# A minibinder for a HicB-like antitoxin

Target, a HicB-like antitoxin domain protein: MRYPVAIEPDTKSTAFGIVVPDLPGCFSAGDTMDEAIANAEEAASAWIDATLDSDQAIPEPSSISDLYKDPDYKGWSFGFINIDPALLSDRVKRVNITLPERVLKRLDLLAKKSGETRSGMIASLTLKAQKQTDHRSAVMI

Starting binder, 93 residues: SRKLLSLKEMRIVVEFFLLLAKKAPSKEQEDLILEYGEKLKKLAEELKGGADKKEINREFSRDFREFLSKFAKKFPDDPAGAVLKVFIDNFLN

Predicted structure:
């Protein structure tokens, strides 16, 4: 799935600023265009995850020609980001798992402590663990 | 390794706050965004005026984190909070 993006007009800097107009409040930056695009994709994924967590619909991508007409982006450049459709799916799947009894007990104690179901705790732990793969570089903006 | 934000990078963030305020769904949200946008803009101007880059970056990060804390508390259903957190993790951590 592709979303059109607006790219700041100041090209004299080594930094690139990007916004995703269809996702209000979604922005990124990077020292290269490739880095700024990758950061915009990460920001959009976080935006979409938060929206799904709030039971809200994901905005459909606009046509890029609609951005050309938006006075807020007059003089800006435009491009696209790609979002993996599997990361956008909130479809529930039933799964069977087998765990050592002592591991399952610890999982259930963690879930109770956090006020979550077993399935909720598994989802929370999975998303928390992904944050440890931060791709933050020495050059960010 | 982590780099300190440049003046141009701080100006990109300030421009983002102005765009975020324009798209705010309520006056309460707009006012909070503009309050902190002004704080961050003043820090960028202090850096332009020759203030210490490390100290300005520390203050910028502090004010940005304070904004996210208030924004997430007041507007927990707004997905912009998740983007702001990603920005902190990637650029201000």
């Amino acid at each position: 799935m592709r979303y059109p993006v607006a790219i700041e007009p100041d090209t004299k800097s080594t930094a690139f600023g990007i916004v995703v107009p269809d996702l209000p409040g979604c922005f990124s930056a990077g020292d290269t265009m490739d880095e700024a695009i990758a950061n915009a994709e990460e920001a959009a994924s976080a935006w979409i995850d938060a929206t799904l967590d709030s039971d809200q619909a994901i905005p459909e991508p606009s046509s890029i020609s609609d951005l050309y007409k938006d006075p807020d982006y007059k003089g800006w450049s435009f491009g696209f980001i790609n979002i993996d459709p599997a990361l956008l799916s909130d479809r529930v799947k039933r799964v069977n798992i087998t765990l050592p009894e002592r591991v399952l007990k610890r999982l259930d104690l963690l879930a109770k402590k956090s006020g979550e179901t077993r399935s909720g705790m598994i989802a929370s732990l999975t998303l928390k663990a992904q944050k440890q793969t931060d791709h933050r570089s020495a050059v960010m903006i | 390794s982590r780099k300190l934000l440049s003046l141009k990078e701080m100006r990109i963030v300030v421009e983002f706050f102005l765009l975020l305020a324009k798209k705010a769904p309520s006056k309460e949200q707009e006012d909070l965004i503009l309050e902190y946008g002004e704080k961050l803009k003043k820090l960028a101007e202090e850096l332009k005026g020759g203030a210490d880059k490390k100290e300005i970056n520390r203050e910028f990060s502090r004010d940005f984190r304070e904004f996210l804390s208030k924004f997430a508390k007041k507007f927990p259903d707004d997905p912009a909070g998740a983007v702001l957190k990603v920005f902190i993790d990637n650029f201000l951590n």

Binder helices 1 and 4 cover the target strand carrying F27, the neighboring helix bearing E42 and W47, and nearby loops. All structures and effects on binding here come from computation rather than experiment.

Every change is made in the binder, and each variant is compared with the current lead, initially the starting design.

## The edges of the site and helix 4

Problem 1. Binder K22 and K23 form salt bridges with target D72, K23 also pairs with target D70, and binder N93 has no steady contact. What does K22G/K23R/N93D do to predicted affinity?

Solution. It reduces it greatly, and no reliable bound structure emerges. Glycine cannot keep the salt bridge and may loosen helix 1.

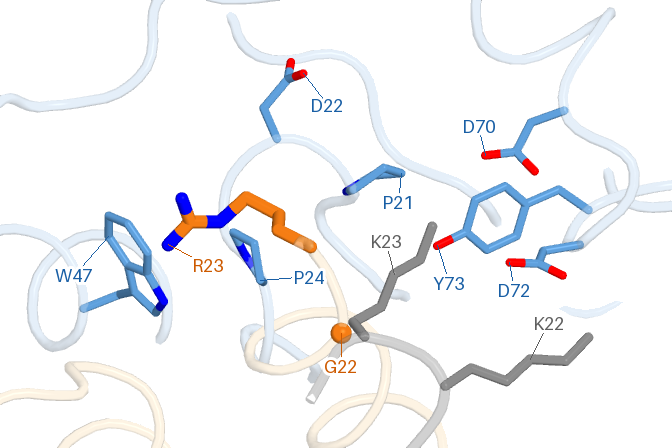
K22G/K23R overlaid on the earlier pose near target D70 and D72, with old side chains gray, new ones orange and target residues blue. Only one of the repeated predictions is pictured each time, with dashes for its possible hydrogen bonds; the discussion ignores those that don't recur across predictions.

Problem 2. Binder P79 rests on target W47, and binder F87 on target F27. How would P79F/F87R alter engagement?

Solution. Modelled engagement weakens sharply, leaving the binder's placement uncertain. Charge probably suits the aromatic patch poorly, and phenylalanine may crowd proline's space.

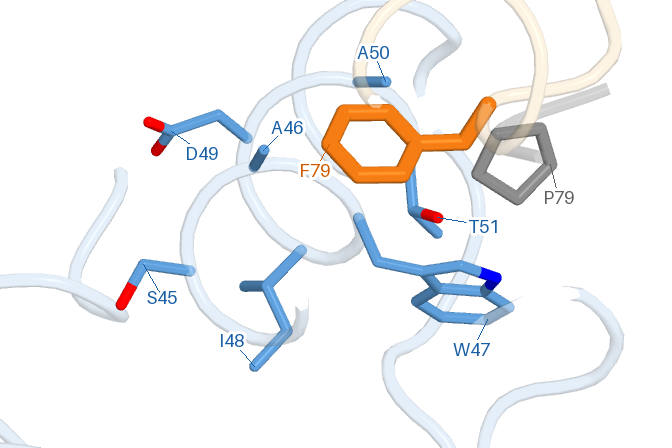
P79F overlaid on the earlier pose near target W47 and A50.

Problem 3. Binder K8 touches target S13, and binder P79 meets target W47. Is K8T/P79K a tighter or looser binder than the current lead?

Solution. It is predicted to be much looser, with no dependable pose. Either shortening residue 8 or charging residue 79 could be responsible.

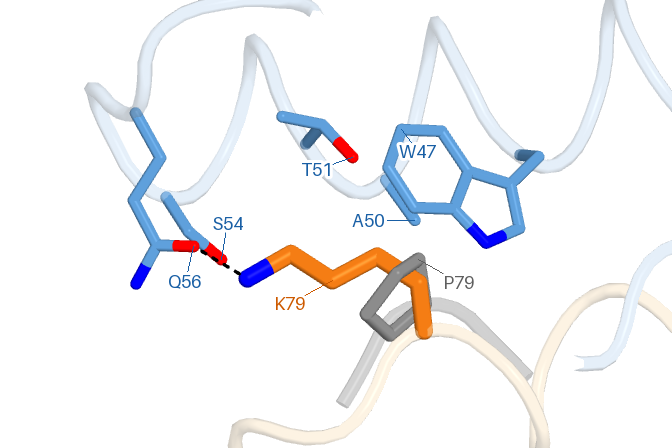
P79K beside target W47, A50 and T51.

Problem 4. Binder L20 grazes target G25, and binder V86 lies against target E42. Is L20P/V86L expected to enhance or reduce affinity?

Solution. A large reduction is expected, and the complex is unresolved. Proline likely disrupts the backbone hydrogen bonds of helix 1, although V86L may contribute.

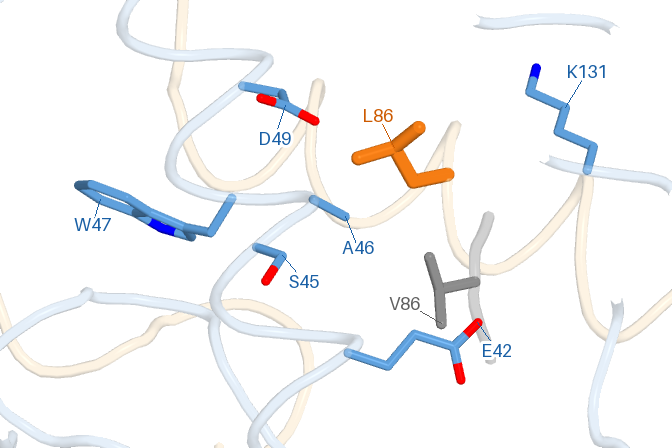
V86L overlaid on the earlier pose near target E42 and A46.

## Helix 1 and the target strands

Problem 5. Binder K3 forms a salt bridge with target D31, and binder I12 contacts target A15 and G17. What does K3M/I12F do to predicted affinity?

Solution. It raises it greatly, and this variant becomes the current lead. M3 only brushes target D31, but F12 reaches target E8, G17, I18, V19, F27 and W76. Binder K8 and K23 gain hydrogen bonds to the target backbone at A15 and P21 respectively, and K23 meets target P24. The broad ring plausibly fills space that isoleucine leaves empty, though neither change is tested alone.

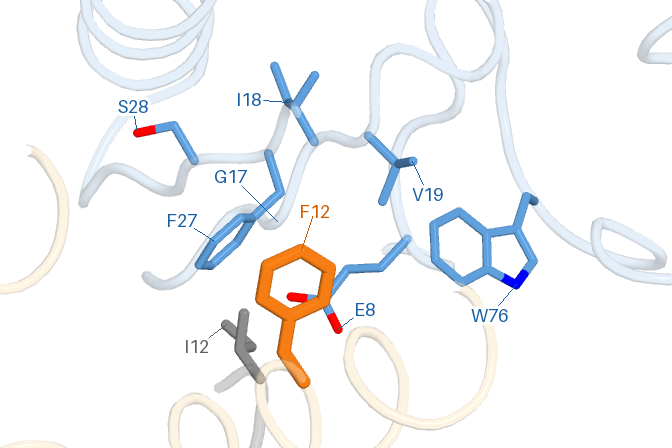
I12F among target G17, V19, F27 and W76.

Problem 6. Binder K8 now pairs with target E8 while contacting target S13 and A15; binder F91 covers target A29. How would K8S/F91Y alter engagement?

Solution. Predicted engagement is far weaker, without a settled pose. Serine cannot replace lysine's reach or charge, and tyrosine's hydroxyl may be hard to accommodate.

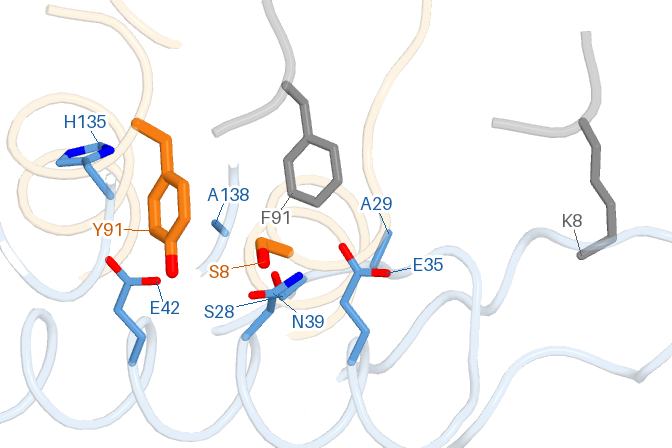
K8S/F91Y overlaid on the earlier pose, with target S28, A29 and N39.

Problem 7. Binder F12 lies across the target strands, and binder N90 hydrogen-bonds to target E42. Does F12R/N90Q bind more tightly or loosely than the current lead?

Solution. Much more loosely, by prediction. R12 forms a salt bridge with target E8 but loses the ring's other partners, and helix 1 sheds contacts with target A15, G25 and D72. Q90 keeps its bond and adds target S28 and N39. These polar gains apparently cannot repay the lost packing.

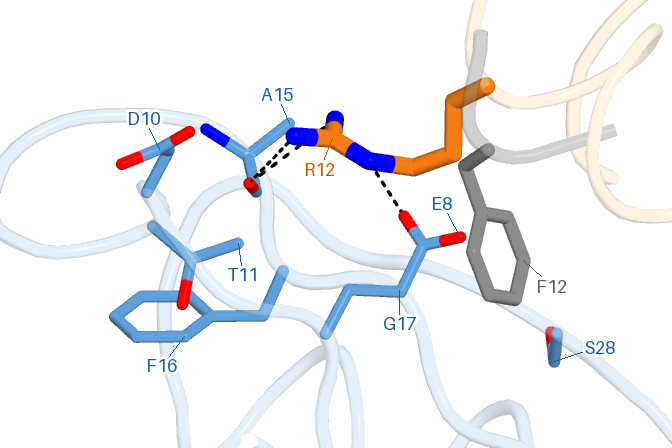
F12R near target E8, A15 and G17.

Problem 8. Binder K8 and N90 bond with target E8 and E42 respectively, while binder L20 skims target G25. Is K8I/L20D/N90A expected to enhance or reduce affinity?

Solution. A steep reduction is expected, with no trustworthy docking. Removing polar bonds from both helices while putting charge at a nonpolar position offers several possible causes.

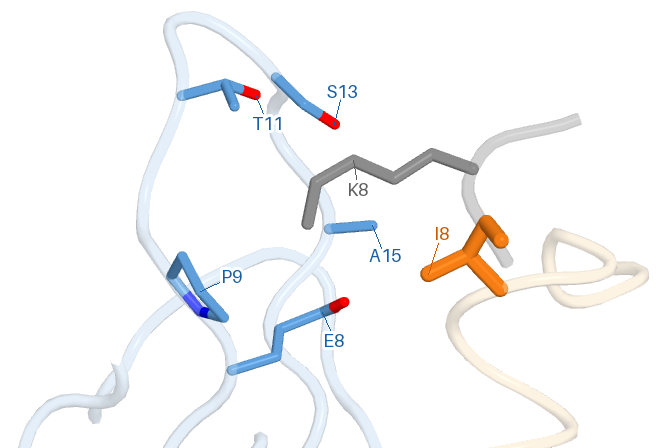
K8I overlaid on the earlier pose near target E8, S13 and A15.

Problem 9. Binder F16 and F87 both contact target F27, and F16 also meets target G25. What does F16L/F87Y do to predicted affinity?

Solution. It lowers it greatly. Both replacements still touch target F27, but residue 16 loses target G25 and binder F12 loses target I18. Leucine's shape or the added hydroxyl may disturb the surrounding packing.

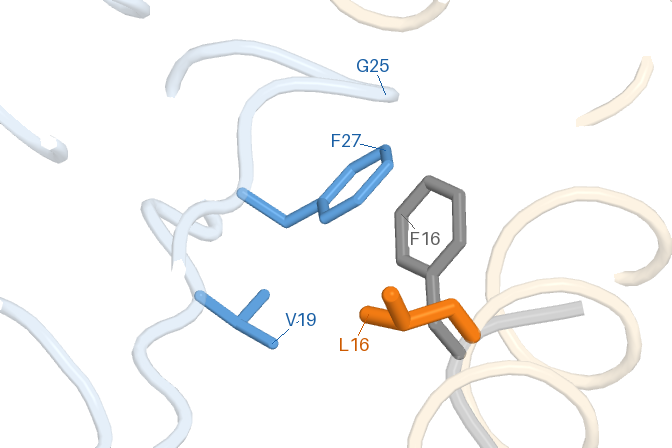
F16L beside target V19, G25 and F27.

Problem 10. Binder F12 covers the target strands, while binder P79 and V86 meet target W47 and E42 respectively. How would F12E/P79I/V86L alter engagement?

Solution. Computed engagement weakens severely, and no clear pose remains. A likely contributor is the carboxylate, placed on a largely nonpolar surface near acidic target E8.

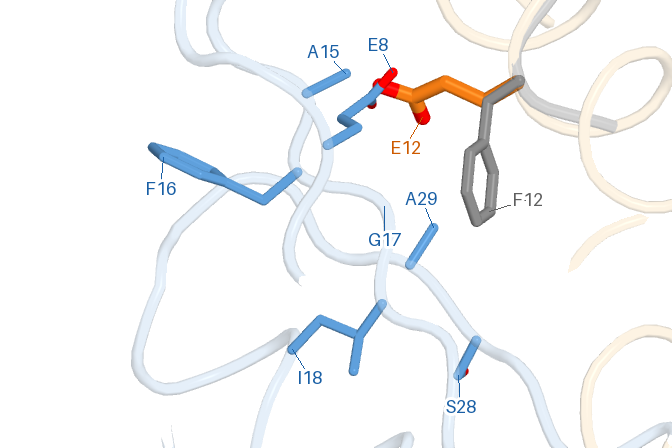
F12E overlaid on the earlier pose near target E8, G17 and I18.

Problem 11. Binder F16 contacts target G25 and F27, while binder L20 scarcely reaches that glycine. Is F16A/L20M a tighter or looser binder than the current lead?

Solution. It is predicted to be tighter and becomes the current lead. A16 retains target F27, M20 settles against target G25, and binder F64 from helix 3 now reaches target F27. Alanine may make room while flexible methionine takes over the glycine contact, but their contributions cannot be separated.

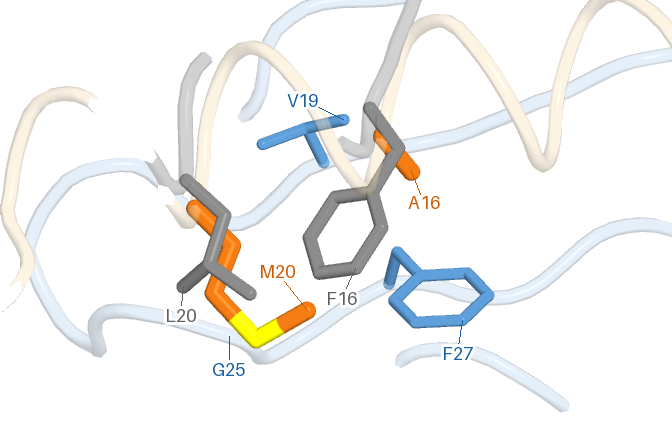
F16A/L20M beside target V19, G25 and F27.

## Helix 4 and the flanking contacts

Problem 12. Binder M3 has no lasting partner, while binder D89 touches and hydrogen-bonds to target H135. Is M3L/D89I expected to enhance or reduce affinity?

Solution. A large reduction is expected, with the bound arrangement in doubt. Isoleucine's side chain cannot hydrogen-bond to histidine, which may explain part of the loss.

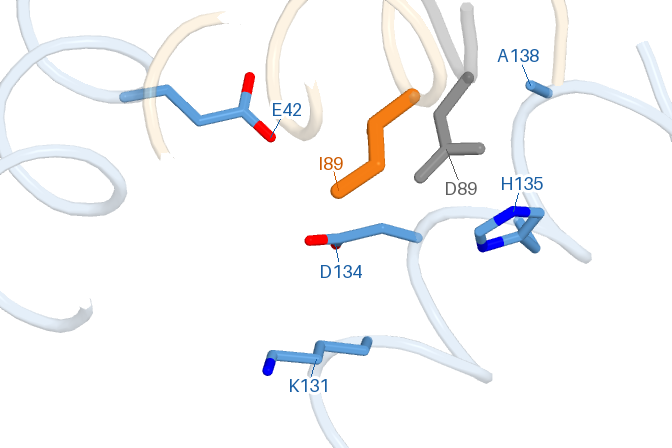
D89I overlaid on the earlier pose near target D134 and H135.

Problem 13. Binder K23 contacts target P24 and the backbone of target P21; binder D89 bonds to target H135. What does K23E/D89K do to predicted affinity?

Solution. It reduces it. E23 keeps target P24 but loses the backbone hydrogen bond, while K89 trades target H135 for salt bridges with target E42 and D134. The new charge pairs seem insufficient to offset those losses.

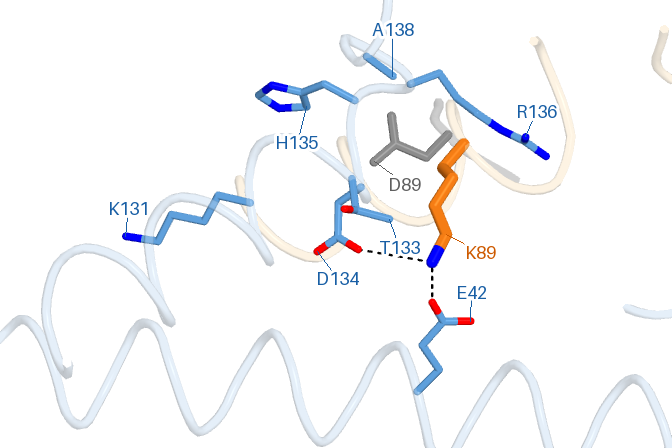
D89K near target E42, D134 and H135.

Problem 14. Binder S1 has no steady contact, binder F12 spans the target strands, and binder D89 meets target H135. How would S1G/F12I/D89E alter engagement?

Solution. Modelled engagement falls sharply, and the binder cannot be placed reliably. Restoring isoleucine probably forfeits the ring's broad contact, although the longer acid at 89 could also matter.

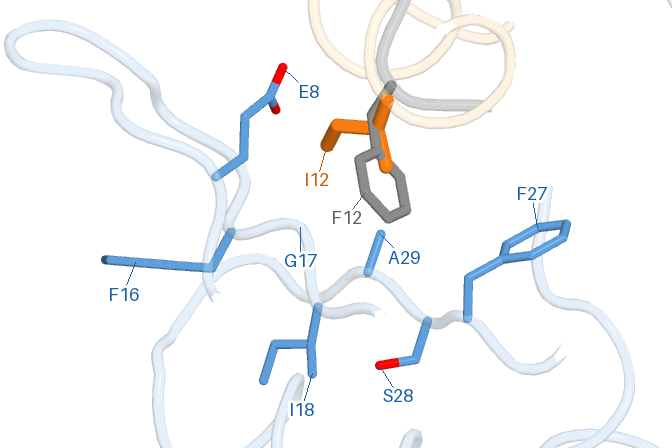
F12I near target G17, I18 and F27.

Problem 15. Binder K8 contacts target E8, S13 and A15, and binder P79 rests on target W47. Does K8S/P79M bind more tightly or loosely than the current lead?

Solution. Far more loosely, by prediction, with no convincing pose. Losing lysine's bonds is again a plausible cause, though P79M may share the blame.

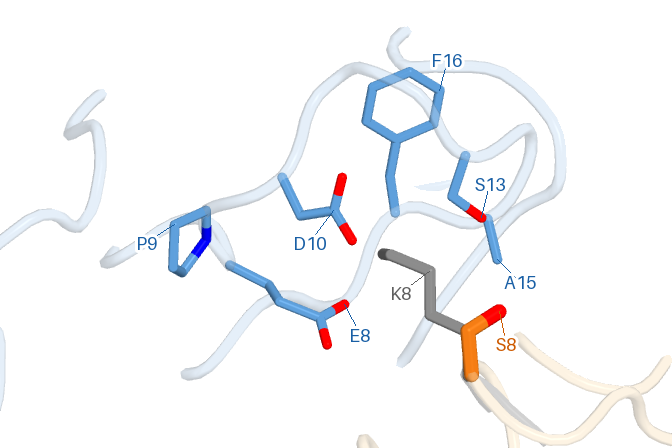
K8S overlaid on the earlier pose near target E8, S13 and A15.

Problem 16. Binder M3 and L68 lack steady target contacts, while binder V83 nestles among target C26, F27, A43 and W47. Is M3K/L68A/V83S expected to enhance or reduce affinity?

Solution. It is expected to enhance it, and this variant becomes the current lead. K3 regains the salt bridge with target D31. S83 hydrogen-bonds to the backbone of target G25 and keeps target C26, A43 and W47. Binder F17 now reaches target F27, and binder P79 adds target A50 and T51. Smaller side chains may allow closer seating, but no single change can take the credit.

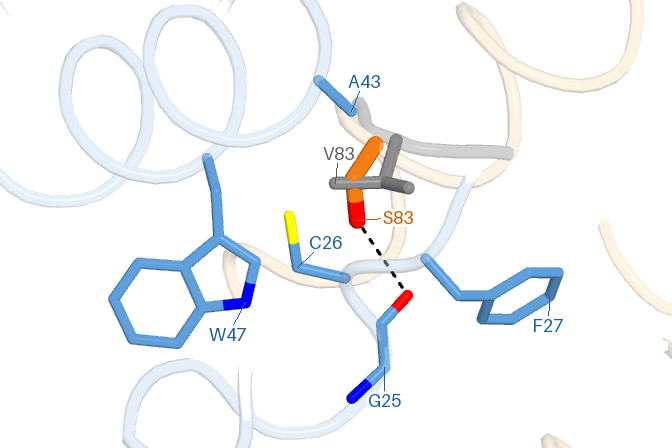
V83S among target G25, C26, A43 and W47.

Problem 17. Binder P79 contacts target W47, A50 and T51, while binder D89 now only grazes target H135. What does P79I/D89L do to predicted affinity?

Solution. It reduces it greatly. I79 loses target A50, and binder F17, K23 and A80 lose target F27, P24 and G25 respectively. Binder L89, K8 and V86 gain packing against target H135, A15 and A46 respectively. The binder may shift, favoring the edges at the center's expense.

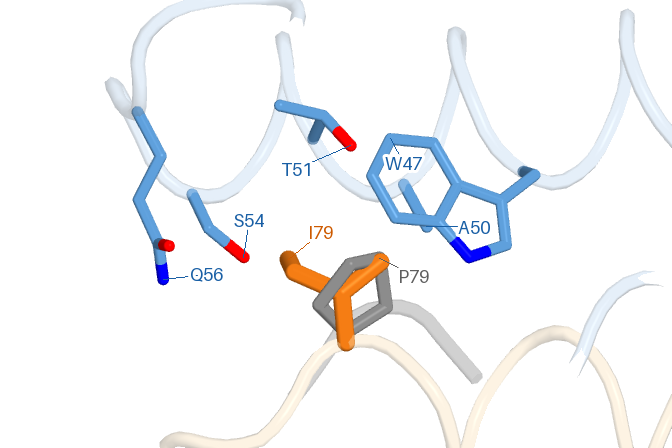
P79I beside target W47, A50 and T51.

## The whole interface

The best design overall is variant 16, carrying I12F/F16A/L20M/L68A/V83S, and it is predicted to bind far better than the start.

Its sequence: SRKLLSLKEMRFVVEAFLLMAKKAPSKEQEDLILEYGEKLKKLAEELKGGADKKEINREFSRDFREFASKFAKKFPDDPAGASLKVFIDNFLN

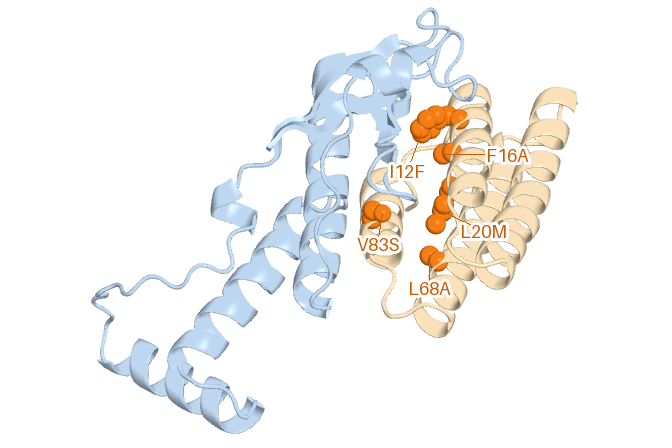
The final complex, with the target pale blue, the binder pale orange and side chains that differ from the start as orange spheres.

Because changes always come in groups, preferences at single positions are inferences. On binder helix 1, the predictions favor an aromatic ring at 12 across the target strands, and a small residue at 16 paired with methionine at 20. They also favor lysines at 8, 22 and 23, facing target E8, D72 and the P21 backbone respectively.

On binder helix 4, they favor compact proline at 79 against target W47, a small hydrogen-bonding residue at 83 beside target G25, aspartate at 89, and phenylalanines at 87 and 91 over target F27 and A29. They disfavor charge at binder positions 12 and 87, proline or glycine within helix 1, bulk at 79, and new peripheral contacts that come at the cost of central packing.